# Side-chain changes in a minibinder against an anti-sigma factor antagonist

The target was an anti-sigma factor antagonist from *Actinophytocola* sp.

Target sequence: MERVLLDLAQEMVGDAVVVRAAGEIDLVSAPEFRSHLERACAHATPPEHVVADLTGVSFLGSAGLSVLLDIDERCRNRHTPLRVVATSPGTVRPLQVTGLDRVLNVVASLTEVPRPR

Starting binder sequence: SPPPRREDLSPEQQRIPKALVEQAKEVSKKAKDPAVSFEEKRRLARNLIDDANAANFDFRLYPPELAQI

Modelled complex:
């Protein structure tokens, strides 16, 4: 088996279609990240929502940020909004620097109330 | 290593962080501005991400003080 840059899994948690990611999201792994989130978005039906759980992600590159922004728009258009769980500097800092923390719904856990700005 | 391989970058590409840093400062400022529409905040973020992606830039290379904007 070849090296795995990114481990991805999908599960239902309550009314959330959760895509759990672990590893690095970069130019090489971003297509697989996109594919899983597209599948999750297609699977979700209102009032469900989609969660990109990045708790296990050590690096979120610009290719991954592009995926999140695209999927956010798709999920919004389907009325199954996207929520992003981000806790490490490798995910939180890229989101903050690009302003995506103010554009996406970013939380510290699946159960966290929305953060004030 | 999570950053792009530096040996794949031209000397000019290795200098681009300054322009991206200045763009990120403006995007961050506008993201916090209540007078800026959500759609404009989204567009600015998209443009920055596209520019960074084209440059293979790792936002973790930005100075810590910028990352707190």
């Amino acid at each position: 088996m070849e090296r795995v840059l990114l481990d991805l899994a999908q599960e239902m948690v309550g009314d959330a279609v959760v895509v759990r990611a672990a590893g690095e999201i970069d130019l090489v792994s971003a297509p697989e990240f996109r594919s899983h989130l597209e599948r999750a978005c297609a699977h979700a039906t209102p009032p469900e929502h989609v969660v990109a759980d990045l708790t296990g992600v050590s690096f979120l590159g610009s290719a991954g940020l592009s995926v999140l922004l695209d999927i956010d728009e798709r999920c919004r258009n389907r009325h199954t909004p996207l929520r992003v769980v981000a806790t490490s500097p490798g995910t939180v800092r890229p989101l903050q620097v690009t302003g995506l923390d103010r554009v996406l719904n970013v939380v510290a856990s699946l159960t966290e109330v929305p953060r004030p700005r | 290593s999570p950053p792009p391989r530096r040996e794949d970058l031209s000397p000019e590409q290795q200098r681009i962080p300054k322009a991206l840093v200045e763009q990120a400062k403006e995007v961050s400022k506008k993201a916090k501005d209540p007078a800026v529409s959500f759609e404009e905040k989204r567009r600015l973020a998209r443009n920055l991400i596209d520019d960074a992606n084209a440059a293979n830039f790792d936002f973790r290379l930005y100075p810590p003080e910028l990352a707190q904007i």

All structures and effects on binding described here were computed, and are best read as plausible predictions rather than measurements.

## Round 1

Val27→His and Leu48→Ile, made in the starting binder as parent, were expected to reduce affinity greatly. In helix 2, Val27 had grazed target Thr98, whereas histidine lay against target Gly99. Position 48, in helix 3, still touched Thr98, but binder Lys32 lost target Arg102. These modest shifts did not readily explain so large a penalty.

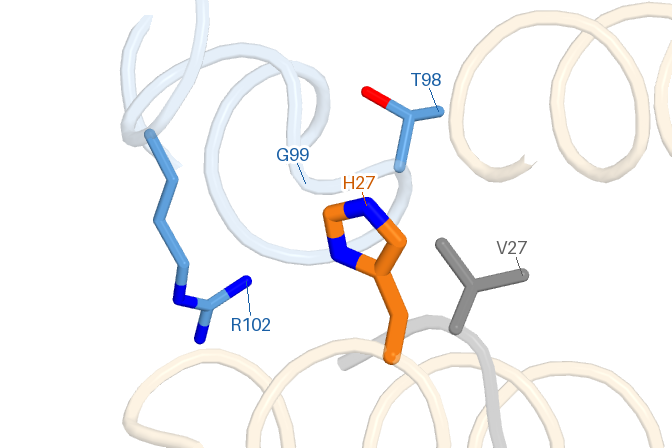
Val27→His beside target Thr98, Gly99 and Arg102, with the old side chain gray, the new one orange and target residues blue. These views use one predicted model apiece and draw its polar contacts as dashes; the discussion ignores those that don't recur across predictions.

## Round 2

Ala31→Leu with Arg42→Lys was also predicted to reduce affinity sharply. From helix 3, Arg42 had formed a salt bridge with target Asp72 and a hydrogen bond to the backbone of target Leu69. Lysine lost both and paired with target Glu73, suggesting that charge alone might not replace arginine's branched donor group. In helix 2, Leu31 added target Gly99, while Lys32 lost target Arg102.

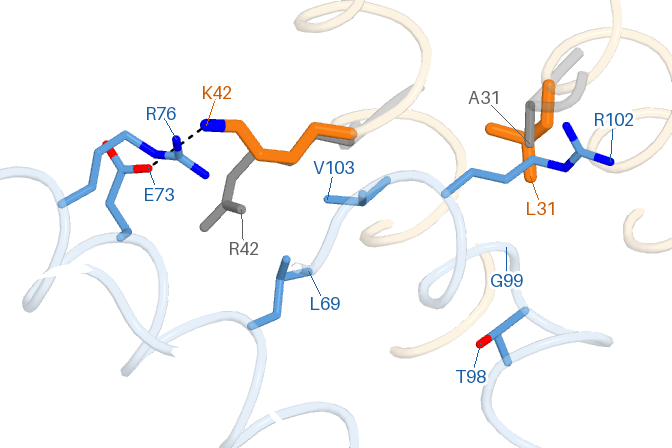
Arg42→Lys and Ala31→Leu with target Leu69, Glu73, Gly99 and Arg102.

## Round 3

Predicted affinity fell with Ala24→Met and Phe59→Pro. The binder's loop residue Phe59 had rested on target Val97 and Thr98; proline instead met target Phe59, Gly61 and Pro94. Met24, in helix 2, packed against Val97, which alanine had scarcely reached, so the lost aromatic ring seemed the likelier cause.

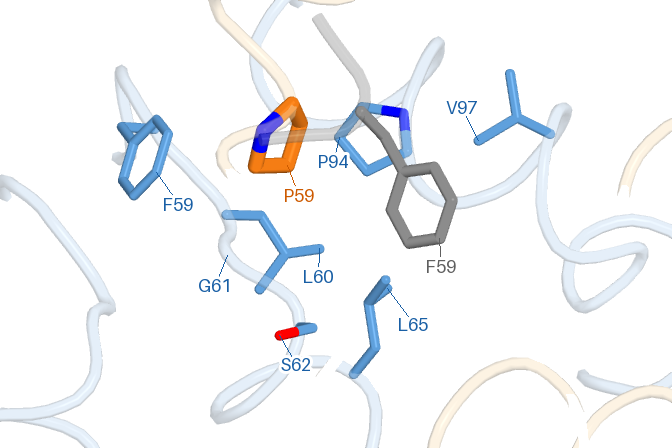
Binder Phe59→Pro among target Phe59, Gly61, Pro94 and Val97.

## Round 4

Phe59→His and Arg60→Leu were expected to leave affinity about the same, and the parent was kept. Histidine traded target Val97 and Thr98 for target Phe59. Leu60 lost arginine's contact with that ring and its hydrogen bond to the target Ser58 backbone. Neighbouring loop residues may have compensated: binder Leu61 reached Thr98, and binder Asp58 bonded to the target Ser62 backbone.

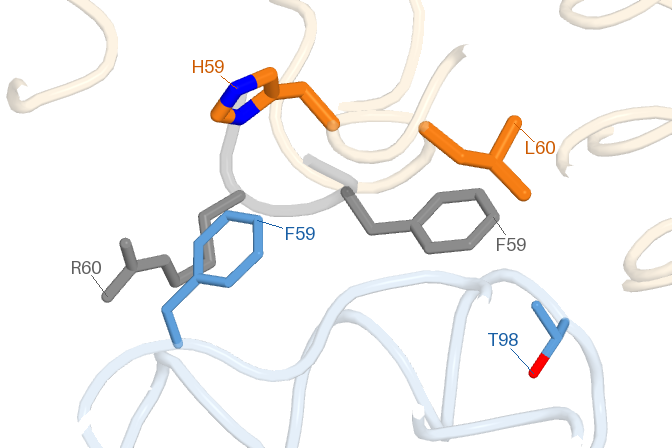
Binder Phe59→His and Arg60→Leu near target Phe59 and Thr98, with the parent superimposed on the new pose.

## Round 5

A large predicted loss of affinity followed Ala31→Leu and Ala52→Ser. Leu31 again added target Gly99 to its contact with target Arg102, while position 52, in helix 3, remained at the fringe of target Ser62. Two poor results cast suspicion on Leu31, although its contacts revealed no cause.

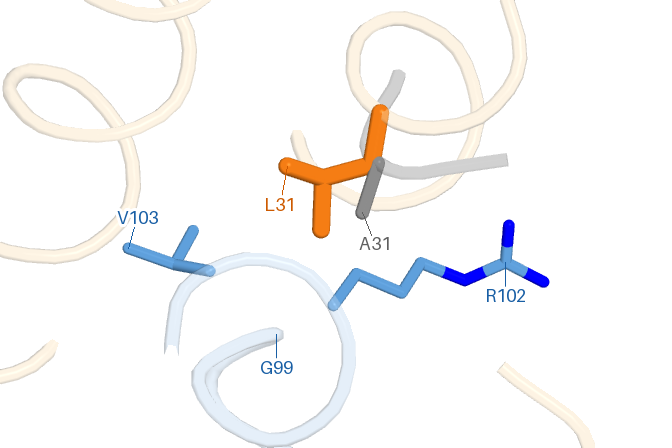
Ala31→Leu beside target Gly99, Arg102 and Val103.

## Round 6

Ser28→Pro and Ile49→Met were expected to reduce affinity. Ile49, in helix 3, had occupied a largely hydrophobic patch of target Leu65, Ser66, Thr98 and Leu100; methionine kept these partners and added target Leu69. Ser28 had skimmed target Gln96, and proline met target Val97, but its missing amide hydrogen may have destabilized helix 2.

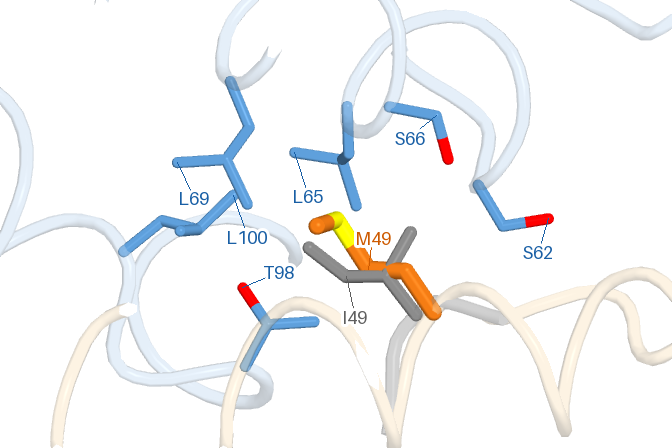
Ile49→Met against target Leu65, Ser66, Leu69, Thr98 and Leu100.

## Round 7

With Arg42→His and Ile49→Phe, predicted affinity dropped steeply. The complex could not be modelled reliably, leaving the new contacts unknown. Histidine, shorter and mostly neutral, was unlikely to preserve the salt bridge to target Asp72, and a rigid ring may have crowded the patch around target Leu65.

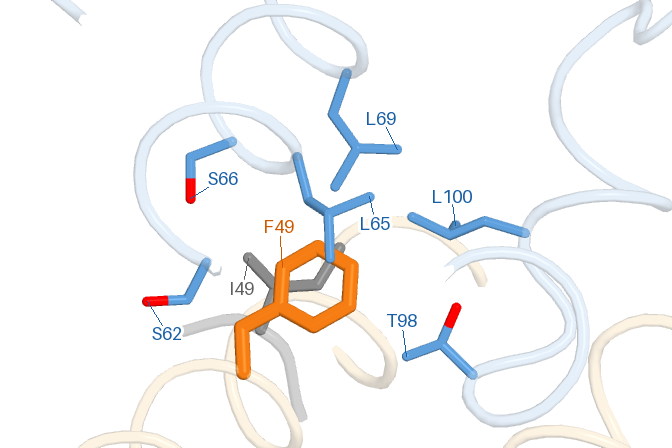
Ile49→Phe with target Leu65, Ser66, Thr98 and Leu100.

## Round 8

Leu48→Phe and Asn53→Ser, both in helix 3, made little difference to expected affinity and were not retained. Phe48 extended from target Thr98 onto target Val97. Ser53 lost asparagine's packing against target Ser62 but still hydrogen-bonded to it, suggesting that a small polar residue could suffice there.

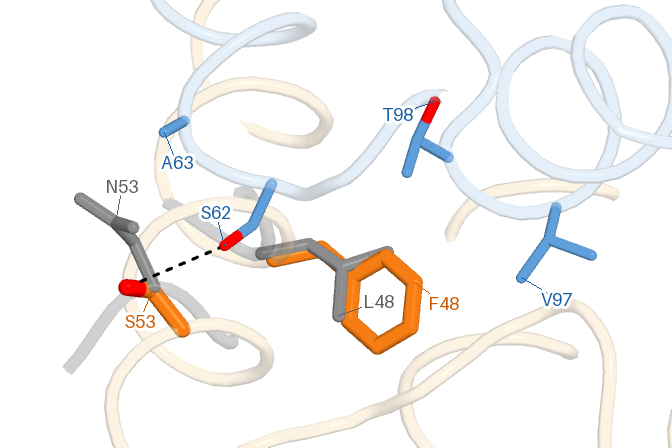
Asn53→Ser and Leu48→Phe facing target Ser62, Ala63, Val97 and Thr98.

## Round 9

Ala31→Trp combined with Asp58→Ala was expected to reduce affinity severely. In the parent, Ala31 had touched target Arg102, and the loop residue Asp58 had touched target Phe59. No dependable binding geometry emerged for the variant, so crowding by tryptophan and disruption of the loop both remained conjectures.

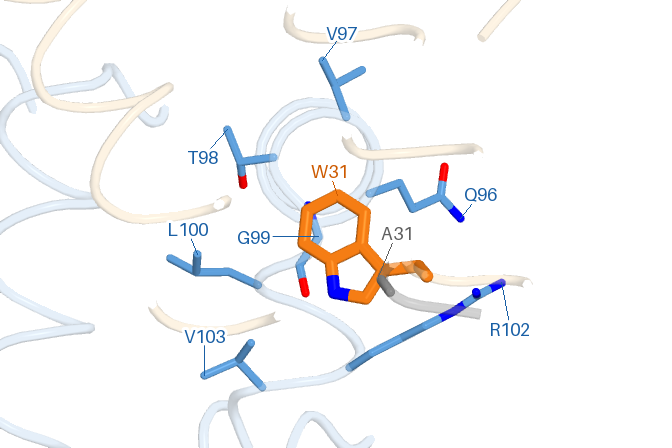
Ala31→Trp near target Thr98, Gly99, Arg102 and Val103.

## Round 10

Modelled affinity was essentially unchanged by Ser1→Pro and Ala45→Ser, and the parent stood. The binder's first residue remained peripheral. In helix 3, Ala45 had only brushed target Thr98 and Leu100, whereas serine hydrogen-bonded to the Thr98 backbone and lay against Leu100. The cost of removing water from its hydroxyl may have offset that bond.

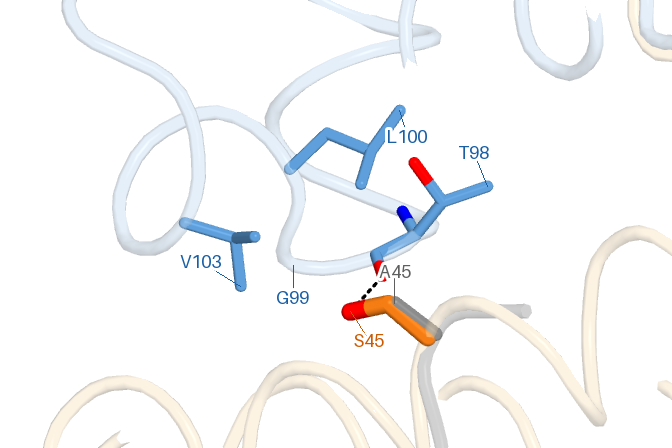
Ala45→Ser beside target Thr98 and Leu100.

## Round 11

Ala31→Glu and Ala67→Pro lowered predicted affinity. Despite its complementary charge, Glu31 only packed against target Arg102, as alanine had, and formed no salt bridge; binder Lys32 meanwhile lost that arginine. In the binder's tail, proline gave up a marginal contact with target Arg93. Either change could have been responsible.

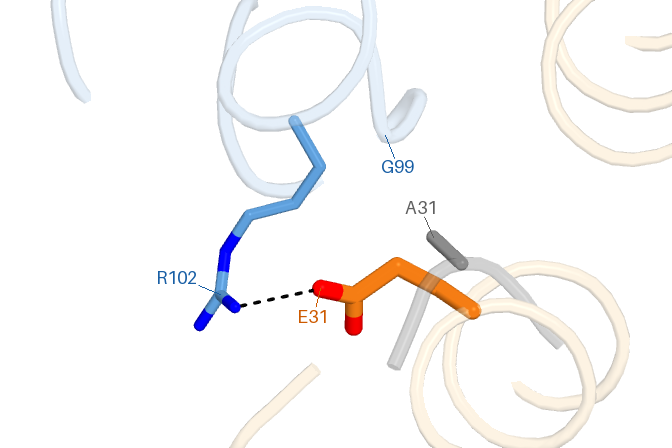
Ala31→Glu next to target Gly99 and Arg102.

## Round 12

Arg46→Tyr and Asp58→Ile were expected to reduce affinity greatly. Tyrosine, in helix 3, preserved packing on target Leu69 but could not replace arginine's salt bridge to target Asp70. Position 58 also disengaged from target Phe59. These losses apparently outweighed new hydrogen bonds elsewhere, to target Ser66 and Arg93.

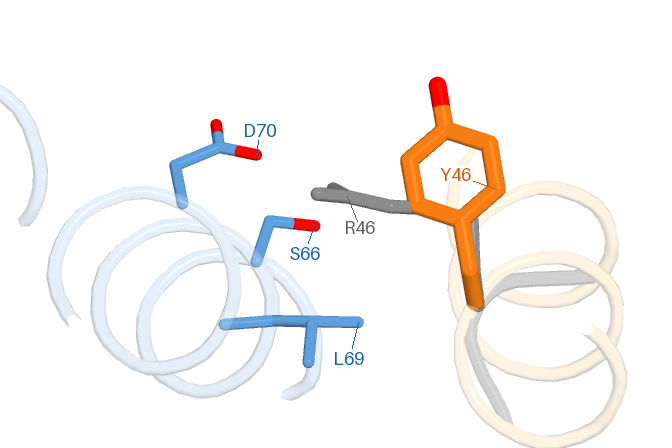
Arg46→Tyr opposite target Ser66, Leu69 and Asp70.

## Round 13

Ile49→Leu with Gln68→Glu left predicted affinity roughly level, and neither was adopted. Leucine kept target Leu65 but exchanged target Ser66, Thr98 and Leu100 for target Ser62, while tail position 68 stayed free of lasting contacts. New hydrogen bonds, including one from binder Asn53 to Ser66, may have balanced the lost packing.

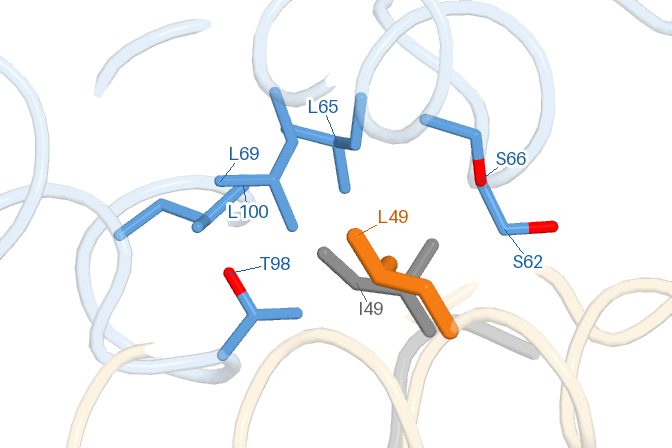
Ile49→Leu among target Ser62, Leu65, Thr98 and Leu100.

## Round 14

Affinity was expected to fall sharply with Ala45→Leu and Pro64→Asp. Leu45 pressed on target Thr98, Gly99, Leu100 and Val103, yet binder Ile49 lost Thr98 and binder Arg42 stopped packing on target Leu69. The larger side chain may therefore have wedged helix 3 away. In the tail, Asp64 lost proline's faint contact with target Arg93.

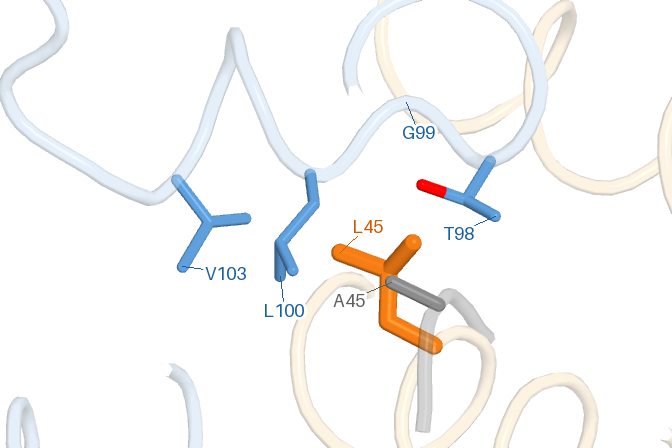
Ala45→Leu against target Thr98, Gly99, Leu100 and Val103.

## Round 15

Ala31→Tyr and Pro64→Glu were predicted to be about neutral for affinity and were not carried forward. Tyrosine kept target Arg102, added target Gly99 and hydrogen-bonded to the target Thr98 backbone. Binder Lys32 lost Arg102, and Glu64 found no stable partner. Tolerance of tyrosine argued that bulk alone could not explain the earlier results at position 31.

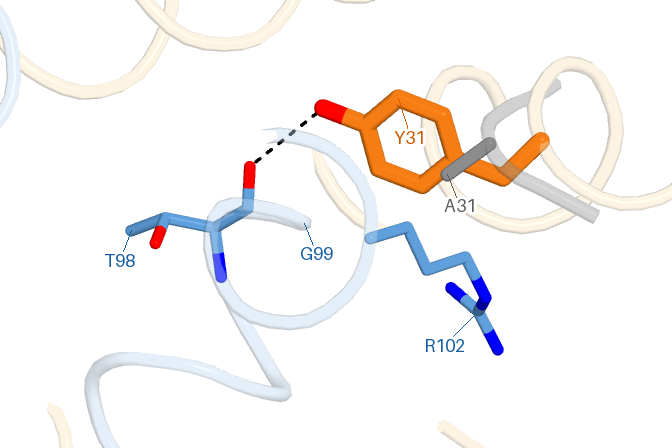
Ala31→Tyr with target Thr98, Gly99 and Arg102.

## Round 16

Ala24→Met and Ala52→Leu were expected to enhance affinity, and this design became the parent. Methionine's long nonpolar chain reached target Val97, which alanine had hardly touched, while Leu52 only skirted target Ser62 and Thr98. Binder Asn53 gained a hydrogen bond to target Ser66, and binder Phe59 met target Gly61. Covering Val97 plausibly helped, but Met24 had accompanied a loss in round 3, and neither change was tested alone.

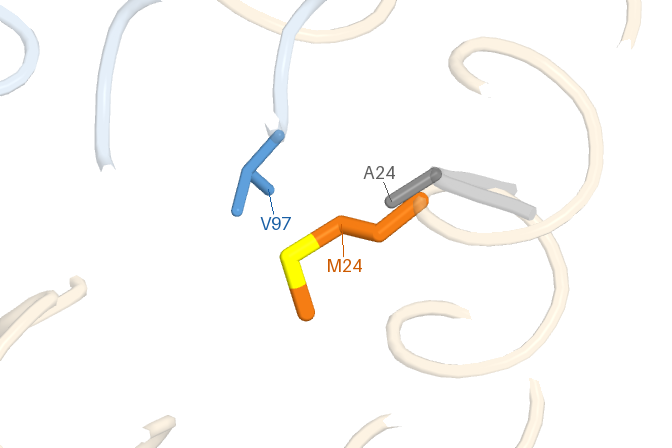
Ala24→Met beside target Val97.

## Round 17

Ala45→Ser with Tyr62→Asp further enhanced predicted affinity, and both entered the parent. Serine replaced alanine's packing on target Leu100 with a hydrogen bond to the target Thr98 backbone. In the binder's loop, Tyr62 had lain against target Arg93 and Val97, bonding to Arg93 through the backbone; aspartate formed a salt bridge with it instead. Backbone bonding to Arg93 also shifted from binder Pro63 to binder Leu66 and Ile69. The neutral result with Ser45 in round 10 pointed toward Asp62, although the parent and accompanying change had differed.

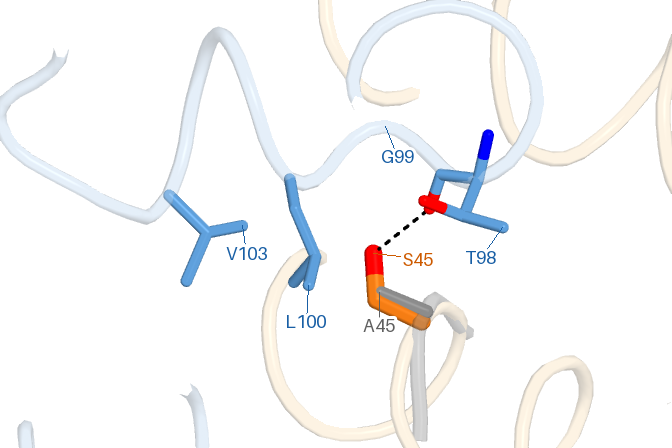
Ala45→Ser with target Thr98, Gly99 and Leu100.

## Round 18

Asn56→Arg and Leu66→Ile were expected to reduce affinity. Loop position 56 had no persistent target contact in either form. Ile66 kept the backbone bond to target Arg93 and added target Val97, but binder Ile69 lost target Gln96. The contacts offered no clear explanation.

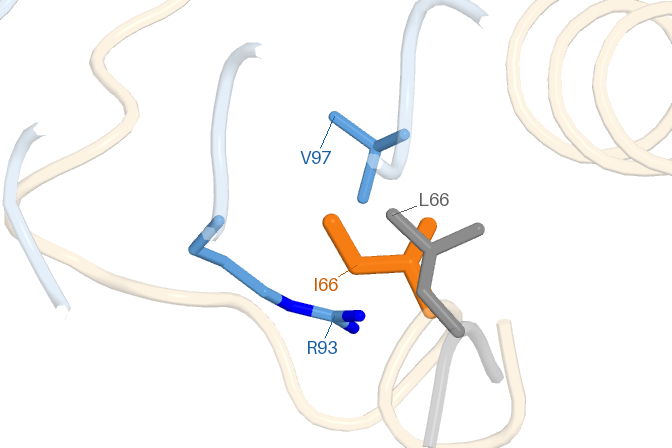
Leu66→Ile near target Arg93 and Val97.

## The final design and the target's preferences

The best design came from round 17 and carried Ala24→Met, Ala45→Ser, Ala52→Leu and Tyr62→Asp. It was expected to bind far more strongly than the starting binder.

Final sequence: SPPPRREDLSPEQQRIPKALVEQMKEVSKKAKDPAVSFEEKRRLSRNLIDDLNAANFDFRLDPPELAQI

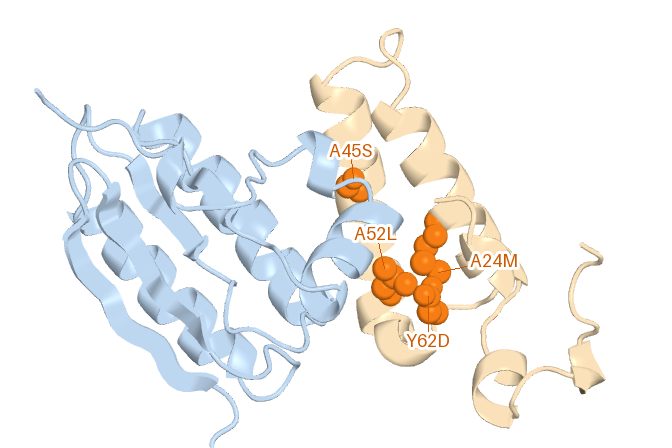
The final complex, with the target pale blue, the binder pale orange and side chains that differ from the start as orange spheres.

Because changes came in pairs, preferences at single positions remained inferences. In helix 3, the predictions favored arginines at 42 and 46 opposite target Asp72 and Asp70, an aliphatic residue at 49 against target Leu65, and a hydrogen-bonding residue at 53 facing target Ser62. Around target Val97 and Thr98, they favored nonpolar side chains at binder positions 24, 48, 52 and 59, with a small residue such as serine at 45. Target Arg93 was best served by an acidic residue at binder position 62 and backbone bonds from the tail.

The predictions disfavored designs that replaced either arginine, put leucine at 45 or phenylalanine at 49, or introduced proline at 28 or 59. At position 31, they accommodated alanine or tyrosine, whereas every design with leucine, tryptophan or glutamate was expected to bind more weakly.